# Substitutions in a minibinder against a Clostridium CarD regulator

A methionine on a β-strand marks the middle of this site, with a glutamine and a serine to one side and helices nearby. The target is a CarD family transcriptional regulator from Clostridium, and the binder is an 86-residue miniprotein. Every structure and outcome here comes from prediction, and none from a binding measurement.

Target sequence: MFNIGDKVVYPSQGIGVISDIEKREFKGEKQDYYKIKIFNNTMILSLPVSRAYVSNLRLVSDSEAIDRGLESINNAMSEKNEYKEYTSKERMAANSERVKSGSLRGTLEVIYDLTQVKINSKLNAAEKQVLKNVKDSLIEEISYAKELSIEDSTNLLKKAIKY

Starting binder: MTIDELRAAFAELGYDVESPDARLVLKFALMSPGVFLSDDPLEVVRQFLAEFVDENGDTKLNVTAEFDDGSSVNIDEALASMRRRR

Predicted structure:
Amino acid sequence: MFNIGDKVVYPSQGIGVISDIEKREFKGEKQDYYKIKIFNNTMILSLPVSRAYVSNLRLVSDSEAIDRGLESINNAMSEKNEYKEYTSKERMAANSERVKSGSLRGTLEVIYDLTQVKINSKLNAAEKQVLKNVKDSLIEEISYAKELSIEDSTNLLKKAIKY
Amino acid sequence: MTIDELRAAFAELGYDVESPDARLVLKFALMSPGVFLSDDPLEVVRQFLAEFVDENGDTKLNVTAEFDDGSSVNIDEALASMRRRR
């Protein structure tokens, strides 16, 4: 259950805030709906409270969770070679699953793997856009979680991913 | 990814892209991160539909999107009306 003012991640839509919870009638039934203001595109989404789990809606990570994720990602990913051995199509399918889950770990894994592809070869246009989008989203999440500027949050992520 | 590429992909998958609601559904889909997860418009639309439509073809989330120009759409209702079950 989320509260008004909660910062949330909607995996397919980005980061937003629960701006209201209202009763609405749908197909003759009254039920509670979250109103979620998505920051990146100014869209407001209304979804039923009872169905929030299907969207994988989650709270923005706290500072400690951010720290754990950033500190561990290089070690965890140095033991994984899976993305380096996959075709571009296979890599994008795996990254789609990770982004869609909305998890902090999955987002970090996408960023790490696409950054390695960028260093070792070239990203295609879709991959460039994915990397930009997930990096921008995570930087915003770090900024909220740690009360840092976008610049400081960007630098924190750069240090963690080891260009 | 362009709105025209997504429109063509929806049409290829049997959705009525001339429906009054199609424009707003395409606008919503284009704003989703899924647009950036594949360079194949058909795959993008399949992943989008999987979020909103269950294995029986029934919509499952009842999501309403309100855009900054004041327009709005219920994604579930719009997808139902766009299905080629004329």
């Amino acid at each position: 259950m989320f509260n008004i003012g909660d910062k949330v991640v909607y995996p397919s839509q980005g980061i937003g805030v629960i701006s209201d919870i209202e009763k609405r009638e749908f197909k003759g039934e009254k039920q509670d709906y979250y109103k979620i203001k998505i920051f990146n595109n100014t869209m407001i989404l209304s979804l039923p409270v009872s169905r929030a789990y299907v969207s994988n809606l989650r709270l923005v990570s706290d500072s400690e969770a951010i720290d754990r994720g950033l500190e561990s990602i290089n070690n965890a990913m140095s033991e994984k070679n899976e993305y380096k051995e996959y075709t571009s199509k296979e890599r994008m399918a795996a990254n789609s699953e990770r982004v869609k889950s909305g998890s902090l770990r999955g987002t970090l894994e996408v960023i790490y793997d696409l950054t390695q592809v960028k260093i070792n070869s070239k990203l295609n246009a879709a991959e460039k856009q994915v990397l930009k989008n997930v990096k921008d989203s995570l930087i915003e999440e770090i900024s909220y979680a740690k009360e840092l500027s976008i610049e400081d949050s960007t630098n924190l992520l750069k240090k963690a991913i080891k260009y | 990814m362009t709105i025209d590429e997504l429109r063509a992909a929806f049409a290829e998958l049997g959705y009525d892209v001339e429906s009054p609601d199609a424009r707003l559904v395409l606008k919503f889909a284009l704003m989703s991160p899924g647009v950036f997860l594949s360079d194949d418009p058909l795959e993008v639309v399949r992943q989008f539909l999987a979020e909103f439509v269950d294995e029986n073809g029934d919509t499952k989330l009842n999501v309403t999107a309100e855009f900054d120009d004041g327009s709005s759409v219920n994604i579930d209702e719009a997808l139902a009306s766009m299905r080629r079950r004329r």

At the start, binder Thr64 and Glu66 pair backbone to backbone with target Ser46 and Ile44, while binder Phe28, Ala65 and Phe67 surround target Met43. Substitutions are always in the binder, and each mutant is compared with the template, the best design up to that point.

## M31R

M31R leaves predicted affinity essentially unchanged. Met31, in the binder's second helix, rests against target Asn41. Arginine keeps that contact and adds backbone hydrogen bonds with target Ser12 and Gln13, but binder Leu37 leaves target Val130. Gains and losses may cancel, and the template stays.

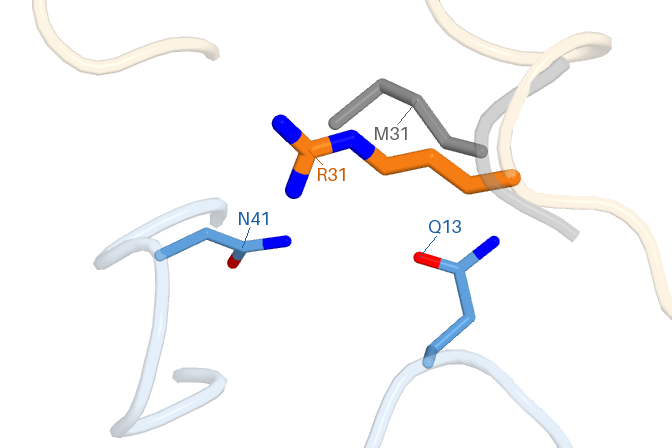
M31R near target Gln13 and Asn41, with the old side chain in gray, the new one in orange and target residues in blue. Throughout, dashed lines are the polar contacts of just the one model drawn; the description keeps to bonds found in a majority of the models.

## D39P

With D39P, predicted affinity holds steady. Binder loop residue Asp39 only grazes target Asn124 and Ala126, and proline makes no lasting contact. There seems little to lose at this edge of the interface, and the substitution is not adopted.

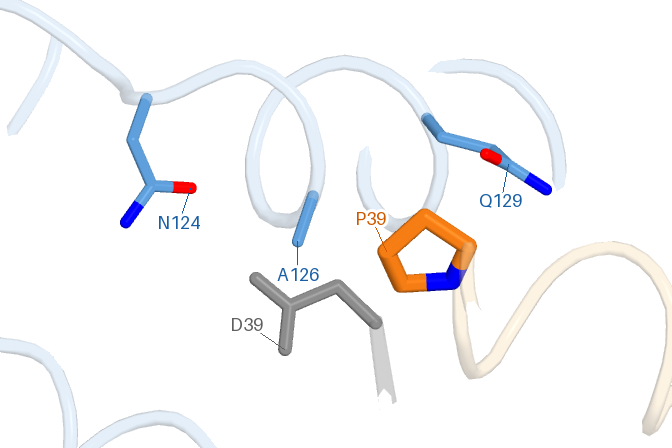
D39P beside target Asn124, Ala126 and Gln129.

## A65D and E66D

Predicted affinity decreases sharply when A65D and E66D are combined. In the template's first strand, Ala65 lies against target Met43, while Glu66 pairs with target Ile44 and forms a salt bridge with target Lys35. The mutant cannot be placed reliably on the target, so its contacts are unknown. Aspartate is a poor strand former, and at position 65 it would put a charge against a nonpolar side chain. Either substitution could be responsible, and both are dropped.

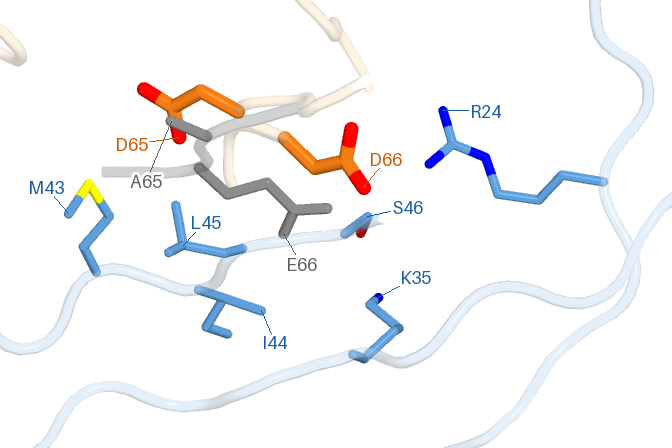
A65D and E66D laid onto the template's pose, near target Lys35, Met43, Ile44 and Ser46.

## F28Y

The F28Y mutant outperforms the template in silico. Phe28, in the binder's second helix, sits against target Gln13, Met43 and Leu45. Tyrosine gives up Leu45 but keeps the other two and hydrogen-bonds to Gln13, while binder Glu51 gains a hydrogen bond to target Tyr10. A ring with a polar tip plausibly suits this border between methionine and glutamine. The mutant becomes the template.

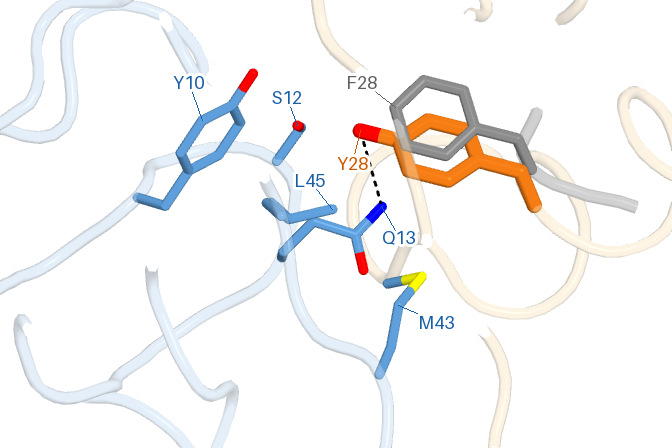
F28Y among target Tyr10, Gln13, Met43 and Leu45.

## F36Y and L61Q

For F36Y with L61Q, predicted affinity is lower. Binder Phe36 only skims target Ala126, Gln129 and Val130, and tyrosine finds no stable partner. Leu61, in a binder loop, lies against Val54 and Ser55 of a target helix, and glutamine trades that packing for a hydrogen bond to Ser55.

Three hydrogen bonds also disappear: binder Tyr28 to target Gln13, binder Glu51 to target Tyr10, and the binder Pro33 backbone to target Asn133. This mutant alone cannot separate the two substitutions, and neither is kept.

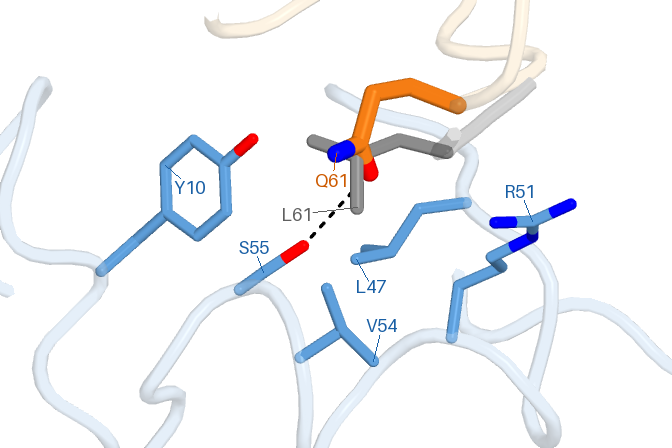
L61Q, from the mutant with F36Y, near target Arg51, Val54 and Ser55.

## L61Q

On its own, L61Q underperforms in silico. Glutamine again bonds to target Ser55 instead of packing against Val54, and the same three hydrogen bonds vanish. L61Q is therefore sufficient for a loss, probably because an amide is a poor replacement for leucine against valine. The template is retained.

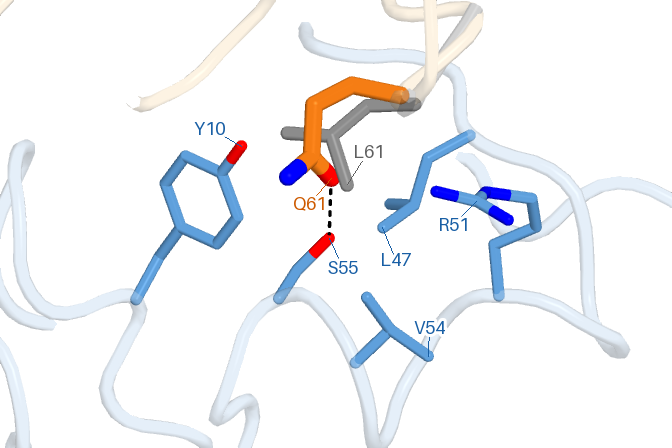
L61Q alone, facing target Val54 and Ser55.

## Q47R and L61Q

Predicted affinity decreases with Q47R and L61Q together. Gln47, in the binder's third helix, contacts target Lys100, whereas arginine only brushes target Met92, Ala93 and Ser96. Binder Gln61 is left with glancing contacts, and the same three hydrogen bonds are lost, despite a new salt bridge from binder Glu51 to target Lys100. L61Q could account for the result, so the effect of Q47R is unclear. Both are set aside.

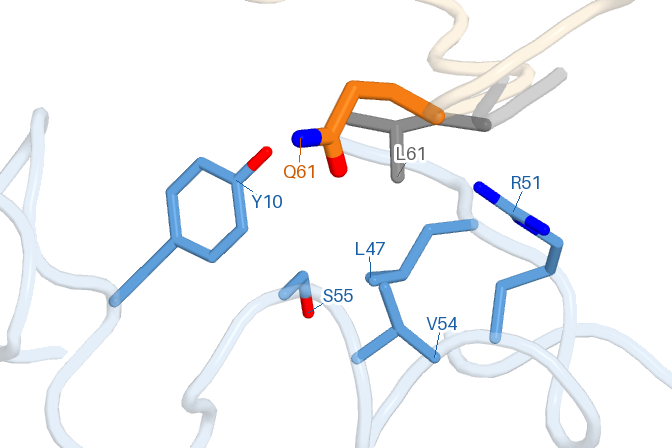
L61Q, from the mutant with Q47R, near target Arg51, Val54 and Ser55.

## M31R revisited

On the template carrying Tyr28, M31R gives lower predicted affinity. Binder Met31 now lies against both target Asn41 and Met43. Arginine abandons them to hydrogen-bond with target Gln13, which loses its bonds to binder Tyr28 and Ser32. Arginine may be displacing existing partners of Gln13, one of which was absent when this substitution was neutral. Met31 stays.

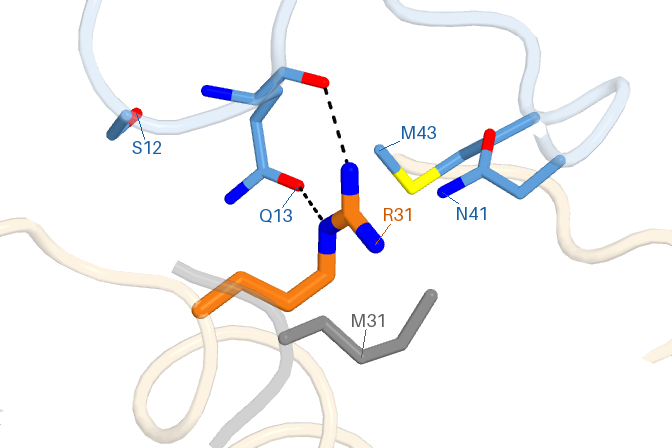
M31R among target Ser12, Gln13, Asn41 and Met43.

## F36Y and V63L

Predicted affinity increases with F36Y and V63L. Binder Val63, just ahead of the first strand, hardly reaches the target, while the longer leucine settles against target Leu45 and Leu47. Binder Tyr36 only grazes target Val130, and neighbouring binder Val35 gains contact with target Ser12. Better hydrophobic filling at position 63 is the likelier explanation, although neither substitution is tested alone. Both enter the template.

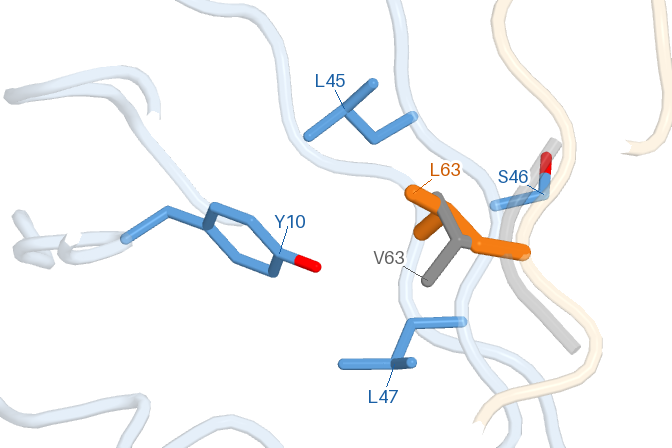
V63L, from the mutant with F36Y, beside target Tyr10, Leu45 and Leu47.

## P33S

P33S makes no appreciable difference to predicted affinity. Binder Pro33 rests on target Gln13, and its backbone bonds to target Asn133, whereas serine holds no consistent contact. Elsewhere, binder Glu77 meets target Phe26 and binder Asp68 loses its bond to target Thr42. The contacts do not clearly explain the tolerance. Proline is kept.

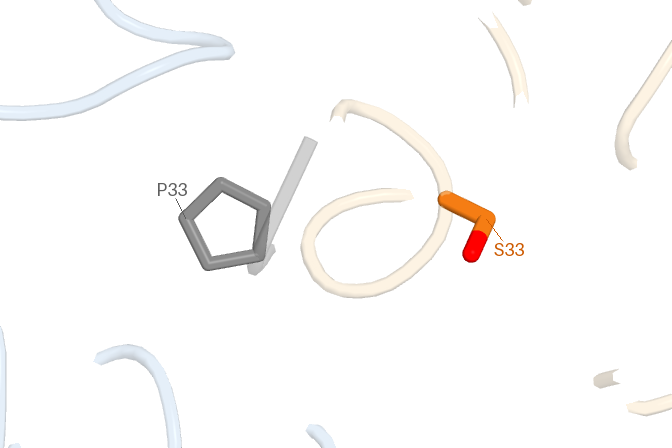
P33S with the old binder laid onto the new pose, and no target residue close enough to be drawn.

## Q47R and L61Q revisited

Applied to the current template, Q47R with L61Q again underperforms in silico. Binder position 47 only skims target Ser96 with either side chain. Binder Gln61 bonds to target Arg51 and Ser55 but gives up Val54, and binder Leu37 slips off target Ser96. Even two polar partners apparently fail to make up for leucine's packing, and the pair is dropped.

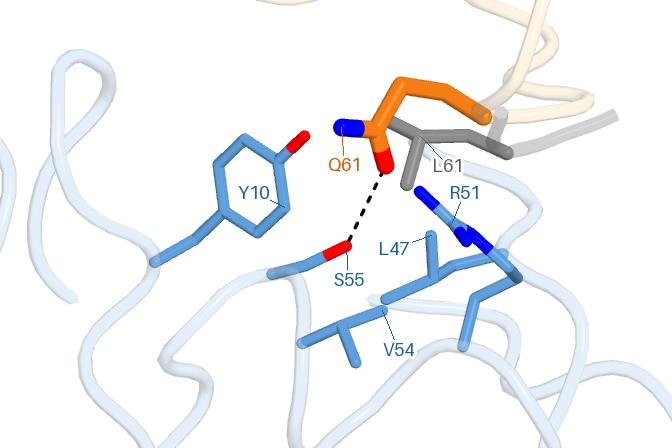
L61Q, again combined with Q47R, near target Arg51, Val54 and Ser55.

## L61V and D68Y

The mutant with L61V and D68Y is level with the template in predicted affinity. Binder Val61 makes only light contacts around target Val54 and Ser55, and binder Leu63 loses target Leu47. In the loop after the strand, Tyr68 forfeits aspartate's hydrogen bond to target Thr42. Staying nonpolar at position 61 may matter more than tight packing, though D68Y could mask a cost. Neither is adopted.

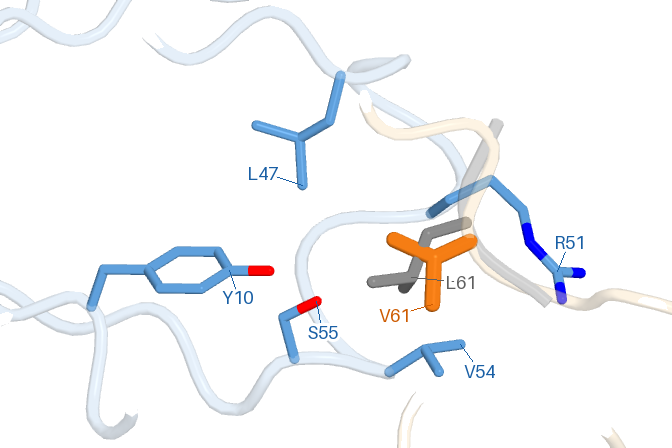
L61V, from the mutant with D68Y, near target Leu47, Val54 and Ser55.

## E66N

Predicted affinity is about the same with E66N. Binder Glu66 pairs with the target Ile44 backbone, and its earlier salt bridge is no longer seen. Asparagine preserves the pairing and adds hydrogen bonds to that backbone and to target Ser46. The main chain appears to do most of the work here, and Glu66 remains.

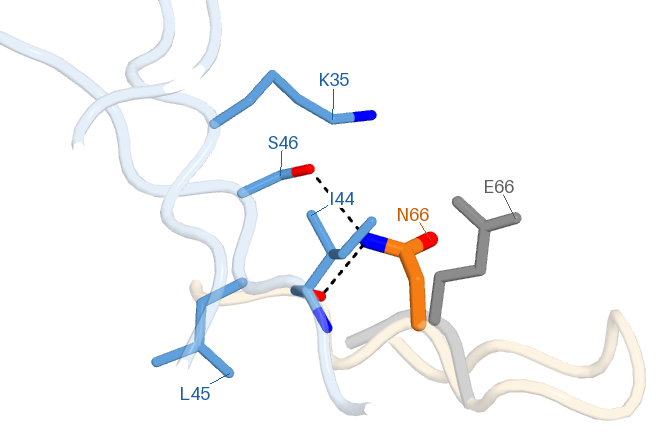
E66N beside target Lys35, Ile44 and Ser46.

## M31R and L61Q

Combining M31R with L61Q makes predicted affinity far lower. Binder Arg31 only brushes target Asn41 and Met43, where methionine packed, and binder Gln61 again swaps packing for a bond to target Ser55. Binder Glu51 loses target Ser12, and binder Leu63 loses target Leu45. Each substitution was unfavorable alone on the previous template, so their costs plausibly add. Both are discarded.

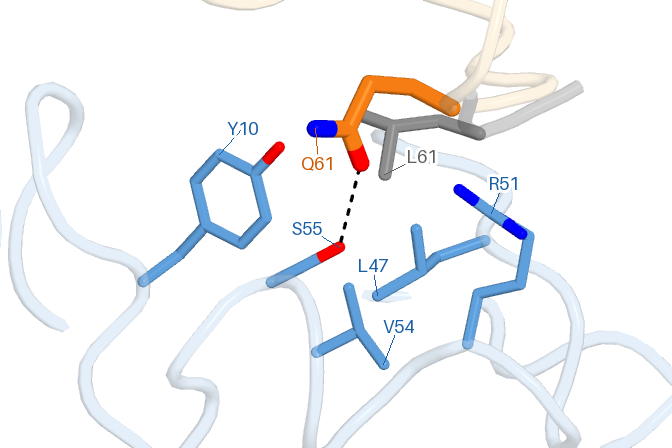
L61Q, from the mutant with M31R, near target Leu47, Val54 and Ser55.

## L61N

L61N decreases predicted affinity. Asparagine hydrogen-bonds to target Arg51 instead of packing against Val54 and Ser55, and binder Leu63 comes away from target Leu45. The shorter amide seems to share glutamine's mismatch with this patch, so leucine stays.

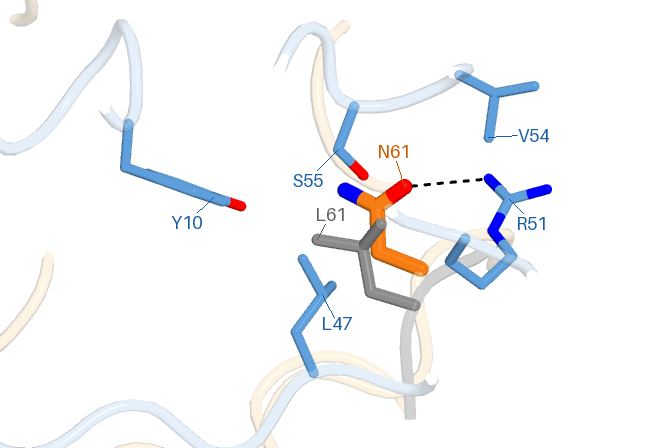
L61N near target Arg51, Val54 and Ser55.

## N62K

The N62K mutant matches the template in silico. Binder loop residue Asn62 bonds to target Tyr33 and lies against target Pro48. Lysine keeps only the Pro48 contact, and binder Leu63 loses target Leu47. The Tyr33 bond appears dispensable, but with nothing gained the template is unchanged.

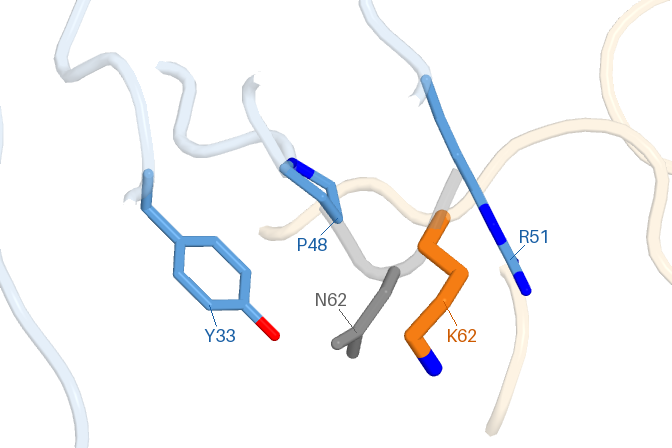
N62K beside target Tyr33, Pro48 and Arg51.

## The resulting design

The best design carries F28Y, F36Y and V63L. Its predicted affinity is far higher than that of the starting binder, and its interface is modelled with confidence.

Final binder: MTIDELRAAFAELGYDVESPDARLVLKYALMSPGVYLSDDPLEVVRQFLAEFVDENGDTKLNLTAEFDDGSSVNIDEALASMRRRR

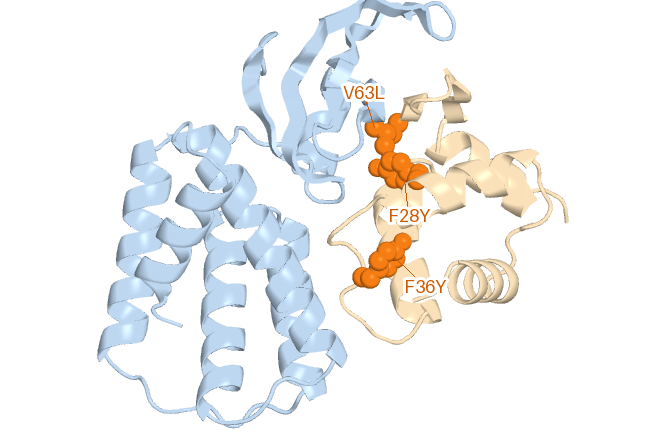
The final complex, with the target in pale blue, the binder in pale orange and side chains that differ from the start as orange spheres.

## What the target wants

The predictions favor a binder strand that pairs with target Ile44 and Ser46 through positions 64 and 66, with nonpolar Met31, Ala65 and Phe67 around target Met43. They prefer tyrosine to phenylalanine at binder position 28, between target Met43 and Gln13, although its hydrogen bond is not seen in the final model.

Beside the strand, they favor a nonpolar residue at binder position 61 against target Val54, and probably leucine at 63 against target Leu45 and Leu47. Binder Ser32 and Glu51 supply hydrogen bonds to target Gln13, Ser12 and Tyr10, and binder Leu37 covers target Val99 and Val130, though these three positions are untested. Binder positions 33, 39, 62 and 66 each tolerate a single substitution without benefit.

The predictions disfavor amides at position 61, arginine at 31 once Tyr28 is present, and paired aspartates at 65 and 66. In these models, a new hydrogen bond generally fails to repay the loss of nonpolar packing at positions 31 and 61.